Client: My target is biotin--[acetyl-CoA-carboxylase] ligase from an unclassified Candidatus Pelagibacter, possibly just one domain: MDTLNINYDKINSTNLEAKNILLAHNVKKAVVTAEEQTSGKGRYGNKWISKKGNLYMSLVFQVKSYYHVKLLQFKILKLLKSVISNLLSEKTQIKVKYPNDILIQNRKVSGILVESINCYSKLYAIVGIGININNSPNTSKWKTIHLNKLLKIKVEPKEIEKKIRNKIKI

My starting nanobody is: QVQLVEYGGGSVQAGGYLRLSCVASGSTSGVRIMGWYRQAPGKERELVASILTGGDANYADSVKGRFTISRDNAKNTVYLQMNSLKPEDTAVYYCAAFKLGGALQQYWGQGTQVTVSS

Structure prediction before any mutation:
Amino acid sequence: MDTLNINYDKINSTNLEAKNILLAHNVKKAVVTAEEQTSGKGRYGNKWISKKGNLYMSLVFQVKSYYHVKLLQFKILKLLKSVISNLLSEKTQIKVKYPNDILIQNRKVSGILVESINCYSKLYAIVGIGININNSPNTSKWKTIHLNKLLKIKVEPKEIEKKIRNKIKI
Amino acid sequence: QVQLVEYGGGSVQAGGYLRLSCVASGSTSGVRIMGWYRQAPGKERELVASILTGGDANYADSVKGRFTISRDNAKNTVYLQMNSLKPEDTAVYYCAAFKLGGALQQYWGQGTQVTVSS
């Protein structure tokens, strides 16, 4: 089935918008992106400051069970690590901080926020992905980094989006 | 502040067809999704078909291949062509409109009865 693709210049959050699209349109697969979020969300209700220049993307998958939601979360984390690792030199240390974060040199470069919802007697996963590309938010809790601080040849958010979607085949 | 008016409901025999339309008026800027829902007696309201401004359409499995949703953005009108109607399609059909890009704003029509007799 075809994947619904919607991009916004500005939105409250891509996860919330993906949920709204699912509830109103009942898609099986969707990708929602935004250049900027006004109410970006992190874990535990924390805000994710979401200025232009980074990747903010939410994926919608129909899944069979809550077990498959966890499998999907694990798969996406490993895939994100692979995509980011391929951009970095072999000497640069990258690791997954389970269950949600990817760190470069112990600084957060990416995070995911996985939510699930029952809708129309089916279970869906909504996977929010944030990747710091051109800026990284100042937070009191976490040291952060962005990719273009480390790369000699800069990457654009759209390039990273394409790499992720190709690997997921979404 | 979006008003929806449905047209085209009625009674038909099984195997027949009907065409519903729904006209949206008022502050329609930001309406990205329009669709049709139905509710049979004693059942919950269910999505029948929905369509985005760009034409992407989605259907409930029970109507796929029989129903076609279409949209005229210039007239703020959504249509539902219902072919090969079955008694199971008997319900009140509601037009819905959704504004995206923020908190979900949803608007509903009054509903129109569709009755399919054997």

Where does it sit?

Consultant: Near the target's N-terminus, on a helix carrying E17, N20, I21, L23 and A24, the following loop with H25, N26 and V27, and strand residues including L4, I6 and Y8. The nanobody's CDR1 and CDR3 face the helix, while CDR2 meets L4 and H25. All structures and binding outcomes here are computed, not measured.

Numbering is sequential along each chain, with no antibody scheme. Residues we discuss below 30 are the target's, and higher ones are the binder's. The template is the best design so far, initially your starting sequence.

Client: Where does a variant with D56Q and F98L stand relative to the template in binding?

Consultant: Far behind, by prediction. In the template, D56 in CDR2 lies against target L4 and hydrogen-bonds to H25, while F98 in CDR3 covers A24. The mutations remove a charge and an aromatic ring, but the variant has no reliable pose to show which matters.

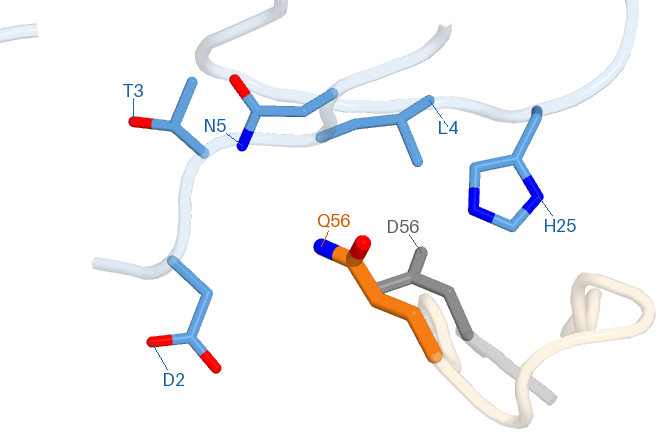
D56Q near target L4 and H25, with the old side chain gray, the new one orange and target residues blue. Throughout, dashed lines are the polar contacts of just the one model drawn; some don't hold up in repeat predictions, and the text doesn't count them.

Client: Does the F98W, G101S variant retain less affinity than the template?

Consultant: Yes, it is predicted to retain less. The larger W98 still meets target A24, but S101 loses the backbone hydrogen bond that G101, also in CDR3, makes to E17. Binder S50 and N58 also lose their bonds to the H25 backbone. Glycine may allow a loop shape that serine resists.

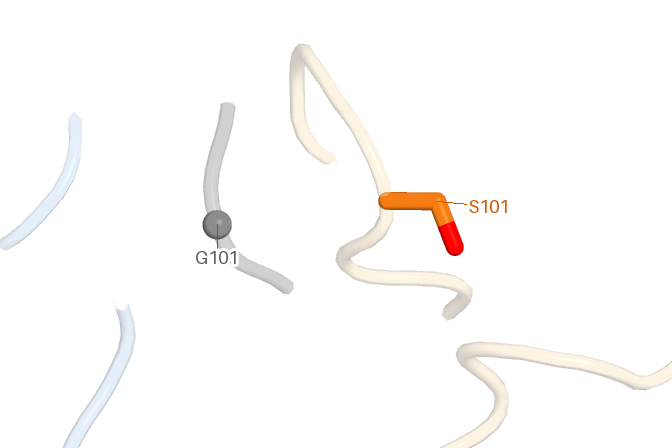
G101S, with the old binder laid onto the new pose and no target residue close enough to draw.

Client: Imagine a version differing only by D56Y and L104M. How would its affinity compare?

Consultant: Lower, in the model. Y56 rests against target L4 and H25 but gives up the aspartate's hydrogen bond. In CDR3, M104 touches N20 as leucine does. The lost bond or methionine's greater flexibility could be responsible.

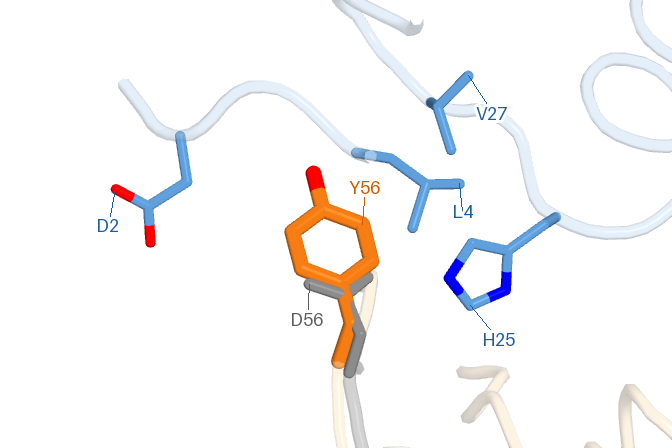
D56Y among target D2, L4, H25 and V27.

Client: Where does I33S with G101I and L104T stand?

Consultant: Far behind the template in predicted binding, with no dependable placement. Template I33 in CDR1 contacts target A24, G101 bonds to E17, and L104 contacts N20. Shrinking both hydrophobic side chains while stiffening the loop plausibly weakens the hold on the helix.

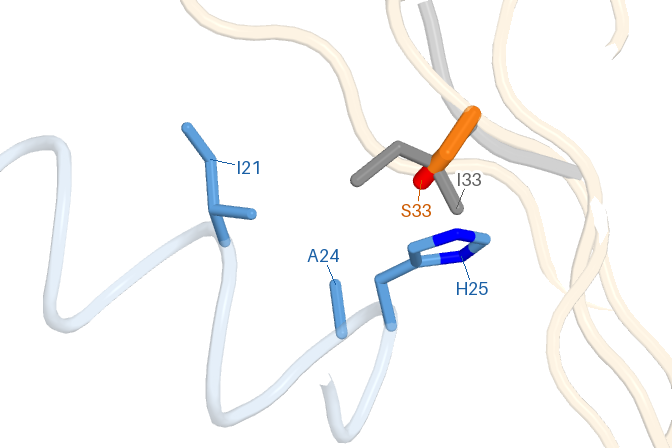
I33S near target I21, A24 and H25, with the variant laid onto the earlier design's pose.

Client: Does I33V with L52F retain less affinity?

Consultant: No, it is predicted to hold more, and it becomes the template. V33 keeps target A24 and adds H25. In CDR2, F52 keeps leucine's contacts with L4 and H25 and extends to I6, while L104 picks up L23. Broader nonpolar contact seems to outweigh S50 and N58 losing their bonds to the H25 backbone, though neither mutation can take sole credit.

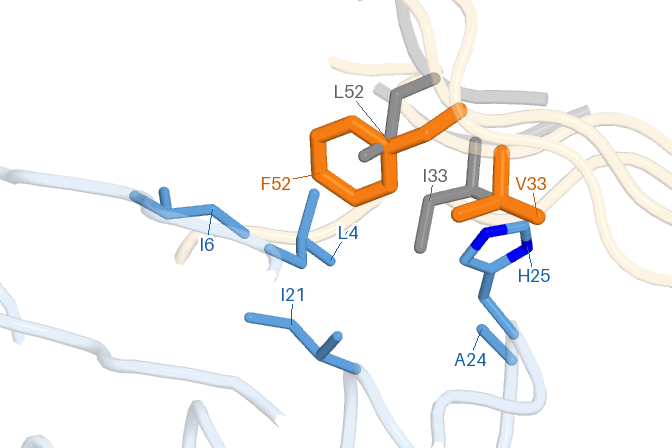
L52F and I33V beside target L4, I6, I21, A24 and H25.

Client: Imagine adding T53D, G54N and D56F, all in CDR2. How would affinity compare?

Consultant: Higher, by prediction, so all three carry forward. F56 gives up aspartate's side-chain bond to target H25, keeps a backbone bond to it, and spreads across D2, T3, L4 and V27. Position 53 stays out of contact, and N54 newly grazes L4, N5 and I6. Binder R32 gains a hydrogen bond to Y8, and F52 reaches I21.

The ring's coverage is a plausible contributor. Yet the similar tyrosine appears in a losing variant on the earlier template, so the accompanying mutations may matter too.

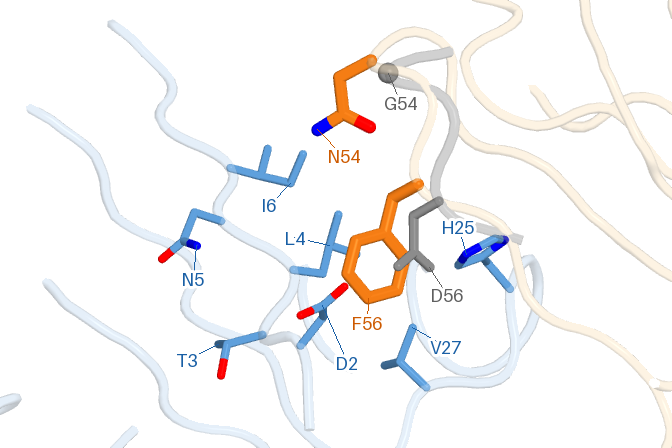
D56F and G54N along target D2 through I6, H25 and V27.

Client: Where does L100N with G101D stand against this template?

Consultant: Far behind in the predictions, and the pose moves. L100 in CDR3 lies against target N20 and I21, whereas N100 leaves I21, contacts L16 and N20, and hydrogen-bonds to N12 and E17. D101 loses the E17 backbone bond and only brushes N12. The R32 bond to Y8 and the F56 contacts with T3 and V27 also go. New polar bonds apparently fail to repay the disruption.

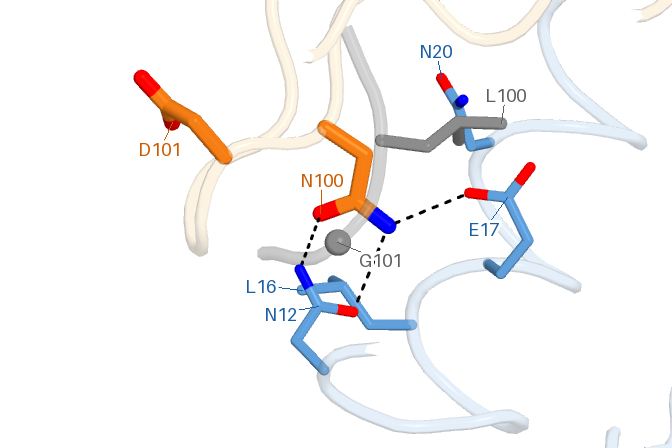
L100N and G101D near target N12, L16, E17 and N20, with the old binder laid onto the new pose.

Client: Does R32Y with N58I retain less affinity?

Consultant: Yes, far less is expected, and no convincing pose emerges. Template R32 in CDR1 lies along target I6 and bonds to Y8, while N58 in CDR2 bonds to the N26 backbone. Isoleucine's side chain cannot hydrogen-bond, and tyrosine lacks arginine's flexible reach, so both attachments may suffer.

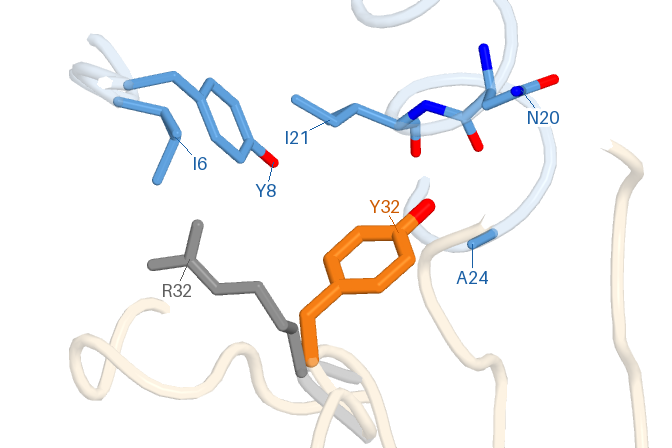
R32Y near target I6, Y8 and I21, with the variant laid onto the earlier design's pose.

Client: Imagine S50Y together with L104F. How would that compare?

Consultant: Much lower predicted affinity. Template S50 in CDR2 hydrogen-bonds to target H25; Y50 instead leans on that residue and bonds to its backbone. F104 trades N20 and L23 for A24. Meanwhile V33 loses A24, F52 loses I21 and R32 loses its Y8 bond, suggesting that the added bulk displaces neighboring contacts.

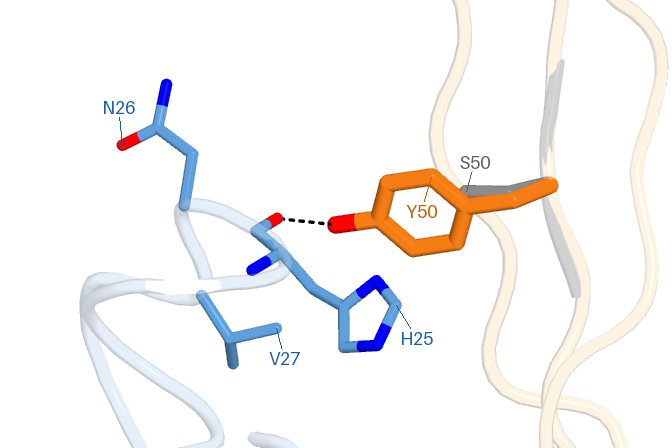
S50Y near target H25, N26 and V27, with the old binder laid onto the new pose.

Client: Where does F56G with G101R stand?

Consultant: Far behind the template, as modelled. G56 merely skims target H25, surrendering the ring's contacts with D2, T3, L4 and V27. R101 keeps the E17 backbone bond, reaches Y8 and I11, and bonds to the K10 backbone. Since arginine adds contacts, the missing ring is the likelier cause, though that is an inference.

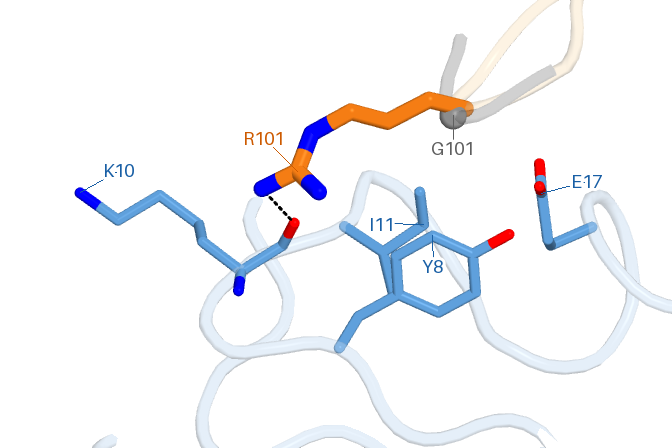
G101R among target Y8, K10, I11 and E17.

Client: Does S50N with G101E retain less affinity?

Consultant: Yes, far less by prediction, and its placement is too uncertain to read contacts. Asparagine may be too large to reproduce serine's bond to target H25. Glutamate brings a negative charge to where G101 bonds with the acidic E17, which could be repulsive.

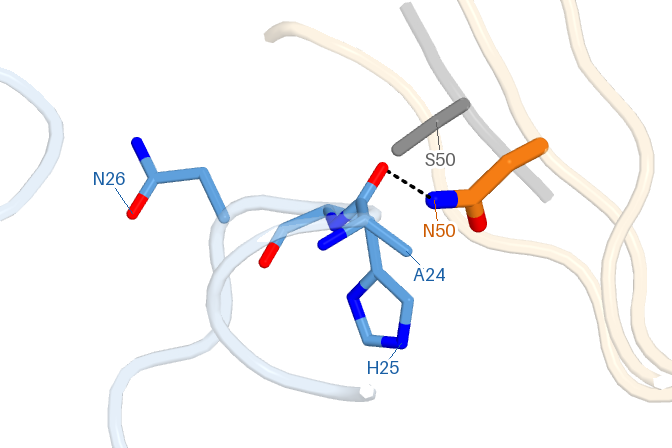
S50N beside target A24, H25 and N26.

Client: Imagine S50A, G101S and L104Y together. How would affinity compare?

Consultant: Much lower, the model says. A50 lacks the hydroxyl that bonds to target H25, and S101 loses the E17 bond. Y104 keeps N20, exchanges L23 for A24 and bonds to H25, but V33 and F98 both come off A24. As with F104, a ring here may compete for their space.

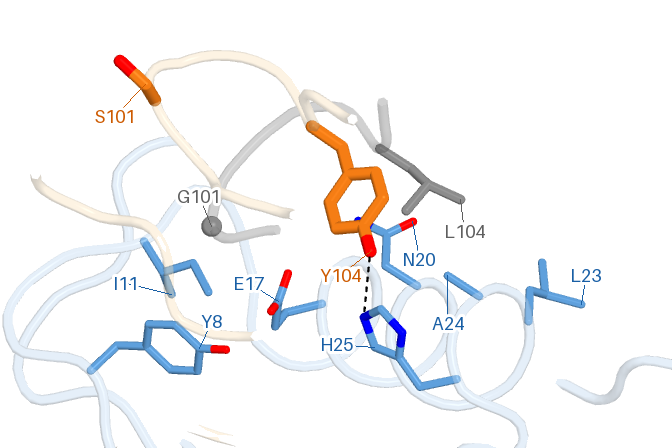
L104Y and G101S near target E17, N20, L23, A24 and H25.

Client: Where does F56L with F98P stand?

Consultant: Far behind in predicted binding, without a trustworthy pose. Leucine offers less surface than F56 for the target patch around L4 and V27. Proline removes the ring covering A24 and may distort the base of CDR3. Either could account for it.

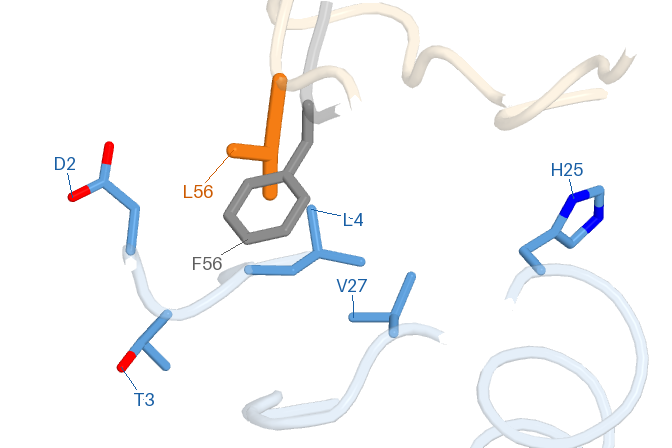
F56L near target D2, T3, L4, H25 and V27.

Client: Does S50Q with L100Y retain less affinity?

Consultant: Yes, the prediction is far less, and the model settles on no clear arrangement. Both side chains grow, one where serine bonds to target H25 and one where leucine fits against N20 and I21. Crowding is a reasonable guess.

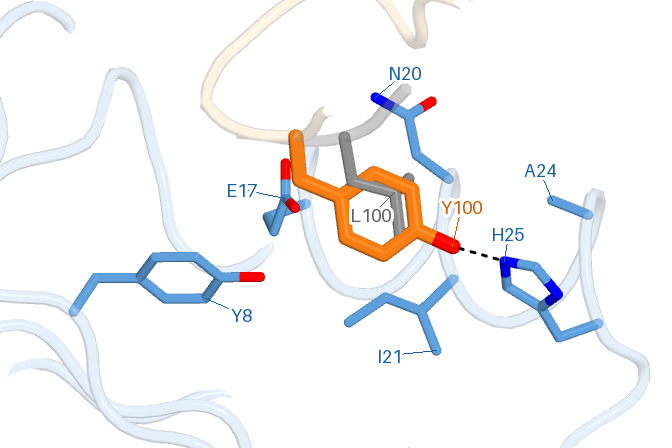
L100Y near target E17, N20, I21 and A24.

Client: Imagine L100Y paired with L104A. How would that compare with the template?

Consultant: Lower computed affinity. Y100 leaves target N20 and I21 and only lightly meets Y8, I11 and E17. A104 loses leucine's contacts with N20 and L23, and the S50 bond to H25 and R32 bond to Y8 disappear. Neither replacement seems to fit the helix as leucine does.

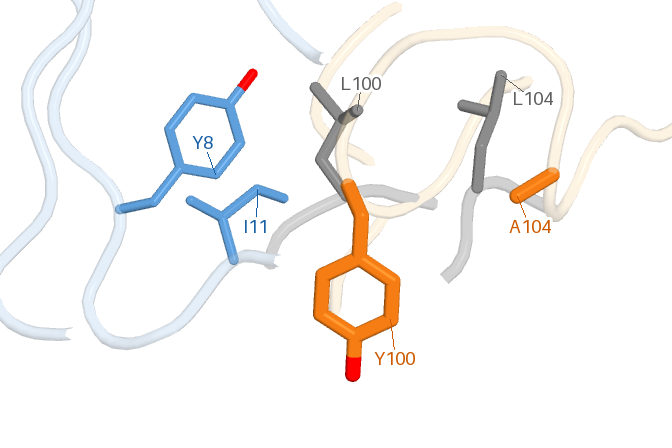
L100Y and L104A with target Y8 and I11, the old binder laid onto the new pose.

Client: Where does R32Y with L100F and G101K stand?

Consultant: Far behind by prediction, with no credible pose. The mutations alter the template's links to target I6 and Y8, to N20 and I21, and to E17. Lysine might seem a natural partner for E17, but any benefit fails to rescue this combination.

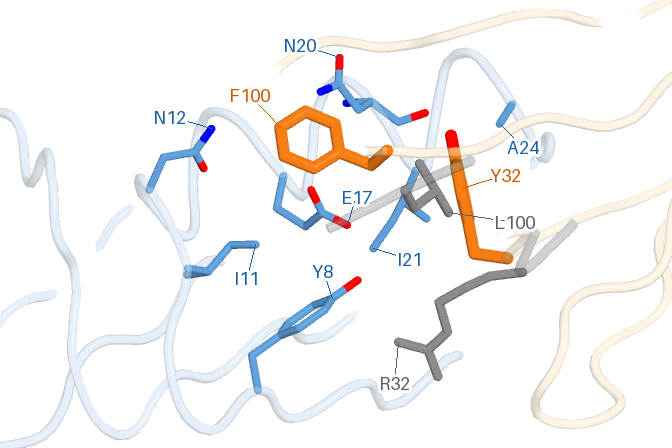
L100F and R32Y near target Y8, E17, N20 and I21, with the variant laid onto the earlier design's pose.

Client: Does A57P with Q105E retain less affinity?

Consultant: No, it is predicted to hold more, and it becomes the template. P57 in CDR2 grazes target H25 just as alanine does, and position 105 in CDR3 stays without a lasting contact. Binder G102 shifts a backbone bond from N20 to N12. These contacts don't explain the gain; proline might steady the loop beside F56.

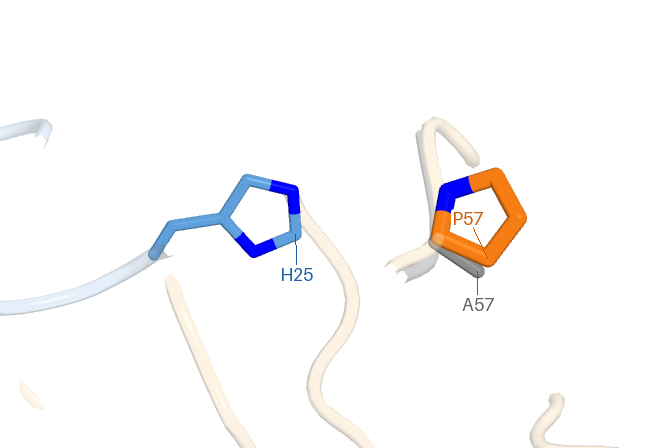
A57P beside target H25.

Client: Which design is best overall?

Consultant: That one, carrying I33V, L52F, T53D, G54N, D56F, A57P and Q105E. It has a confidently modelled interface and is predicted to bind far better than the start: QVQLVEYGGGSVQAGGYLRLSCVASGSTSGVRVMGWYRQAPGKERELVASIFDNGFPNYADSVKGRFTISRDNAKNTVYLQMNSLKPEDTAVYYCAAFKLGGALEQYWGQGTQVTVSS

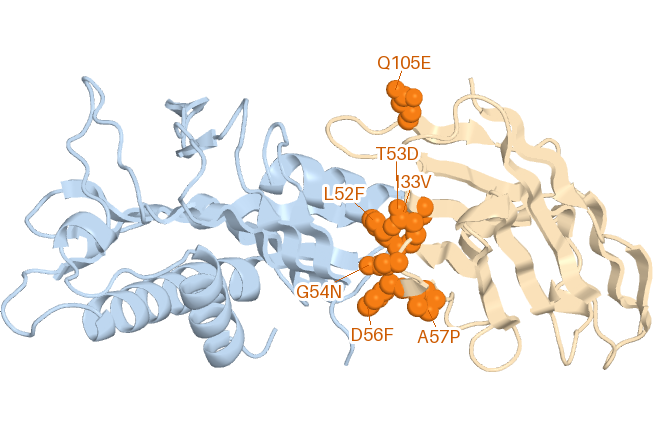
The final complex, with the target pale blue, the binder pale orange and side chains that differ from the start as orange spheres.

Client: What does this target want from a binder?

Consultant: The predictions favor broad nonpolar coverage from CDR2, with F52 over target L4, I6, I21 and H25, and F56 over D2, T3, L4 and V27. Along the helix, they favor compact V33 and aromatic F98 at A24, with leucines at 100 and 104 against N20, I21 and L23.

For hydrogen bonds, they favor long, flexible R32 reaching Y8, small S50 at H25, and glycines at 101 and 102 whose backbones meet E17 and N12. N58 supplies a polar neighbor for N26.

They disfavor replacing S50 or G101, shrinking F56, exchanging F98, and swapping either CDR3 leucine for a ring or a smaller residue. Every variant combines mutations, so each single-position preference remains an inference. Added contacts repeatedly come at the expense of existing ones, so the predictions favor extending coverage while keeping the hold on the helix and H25.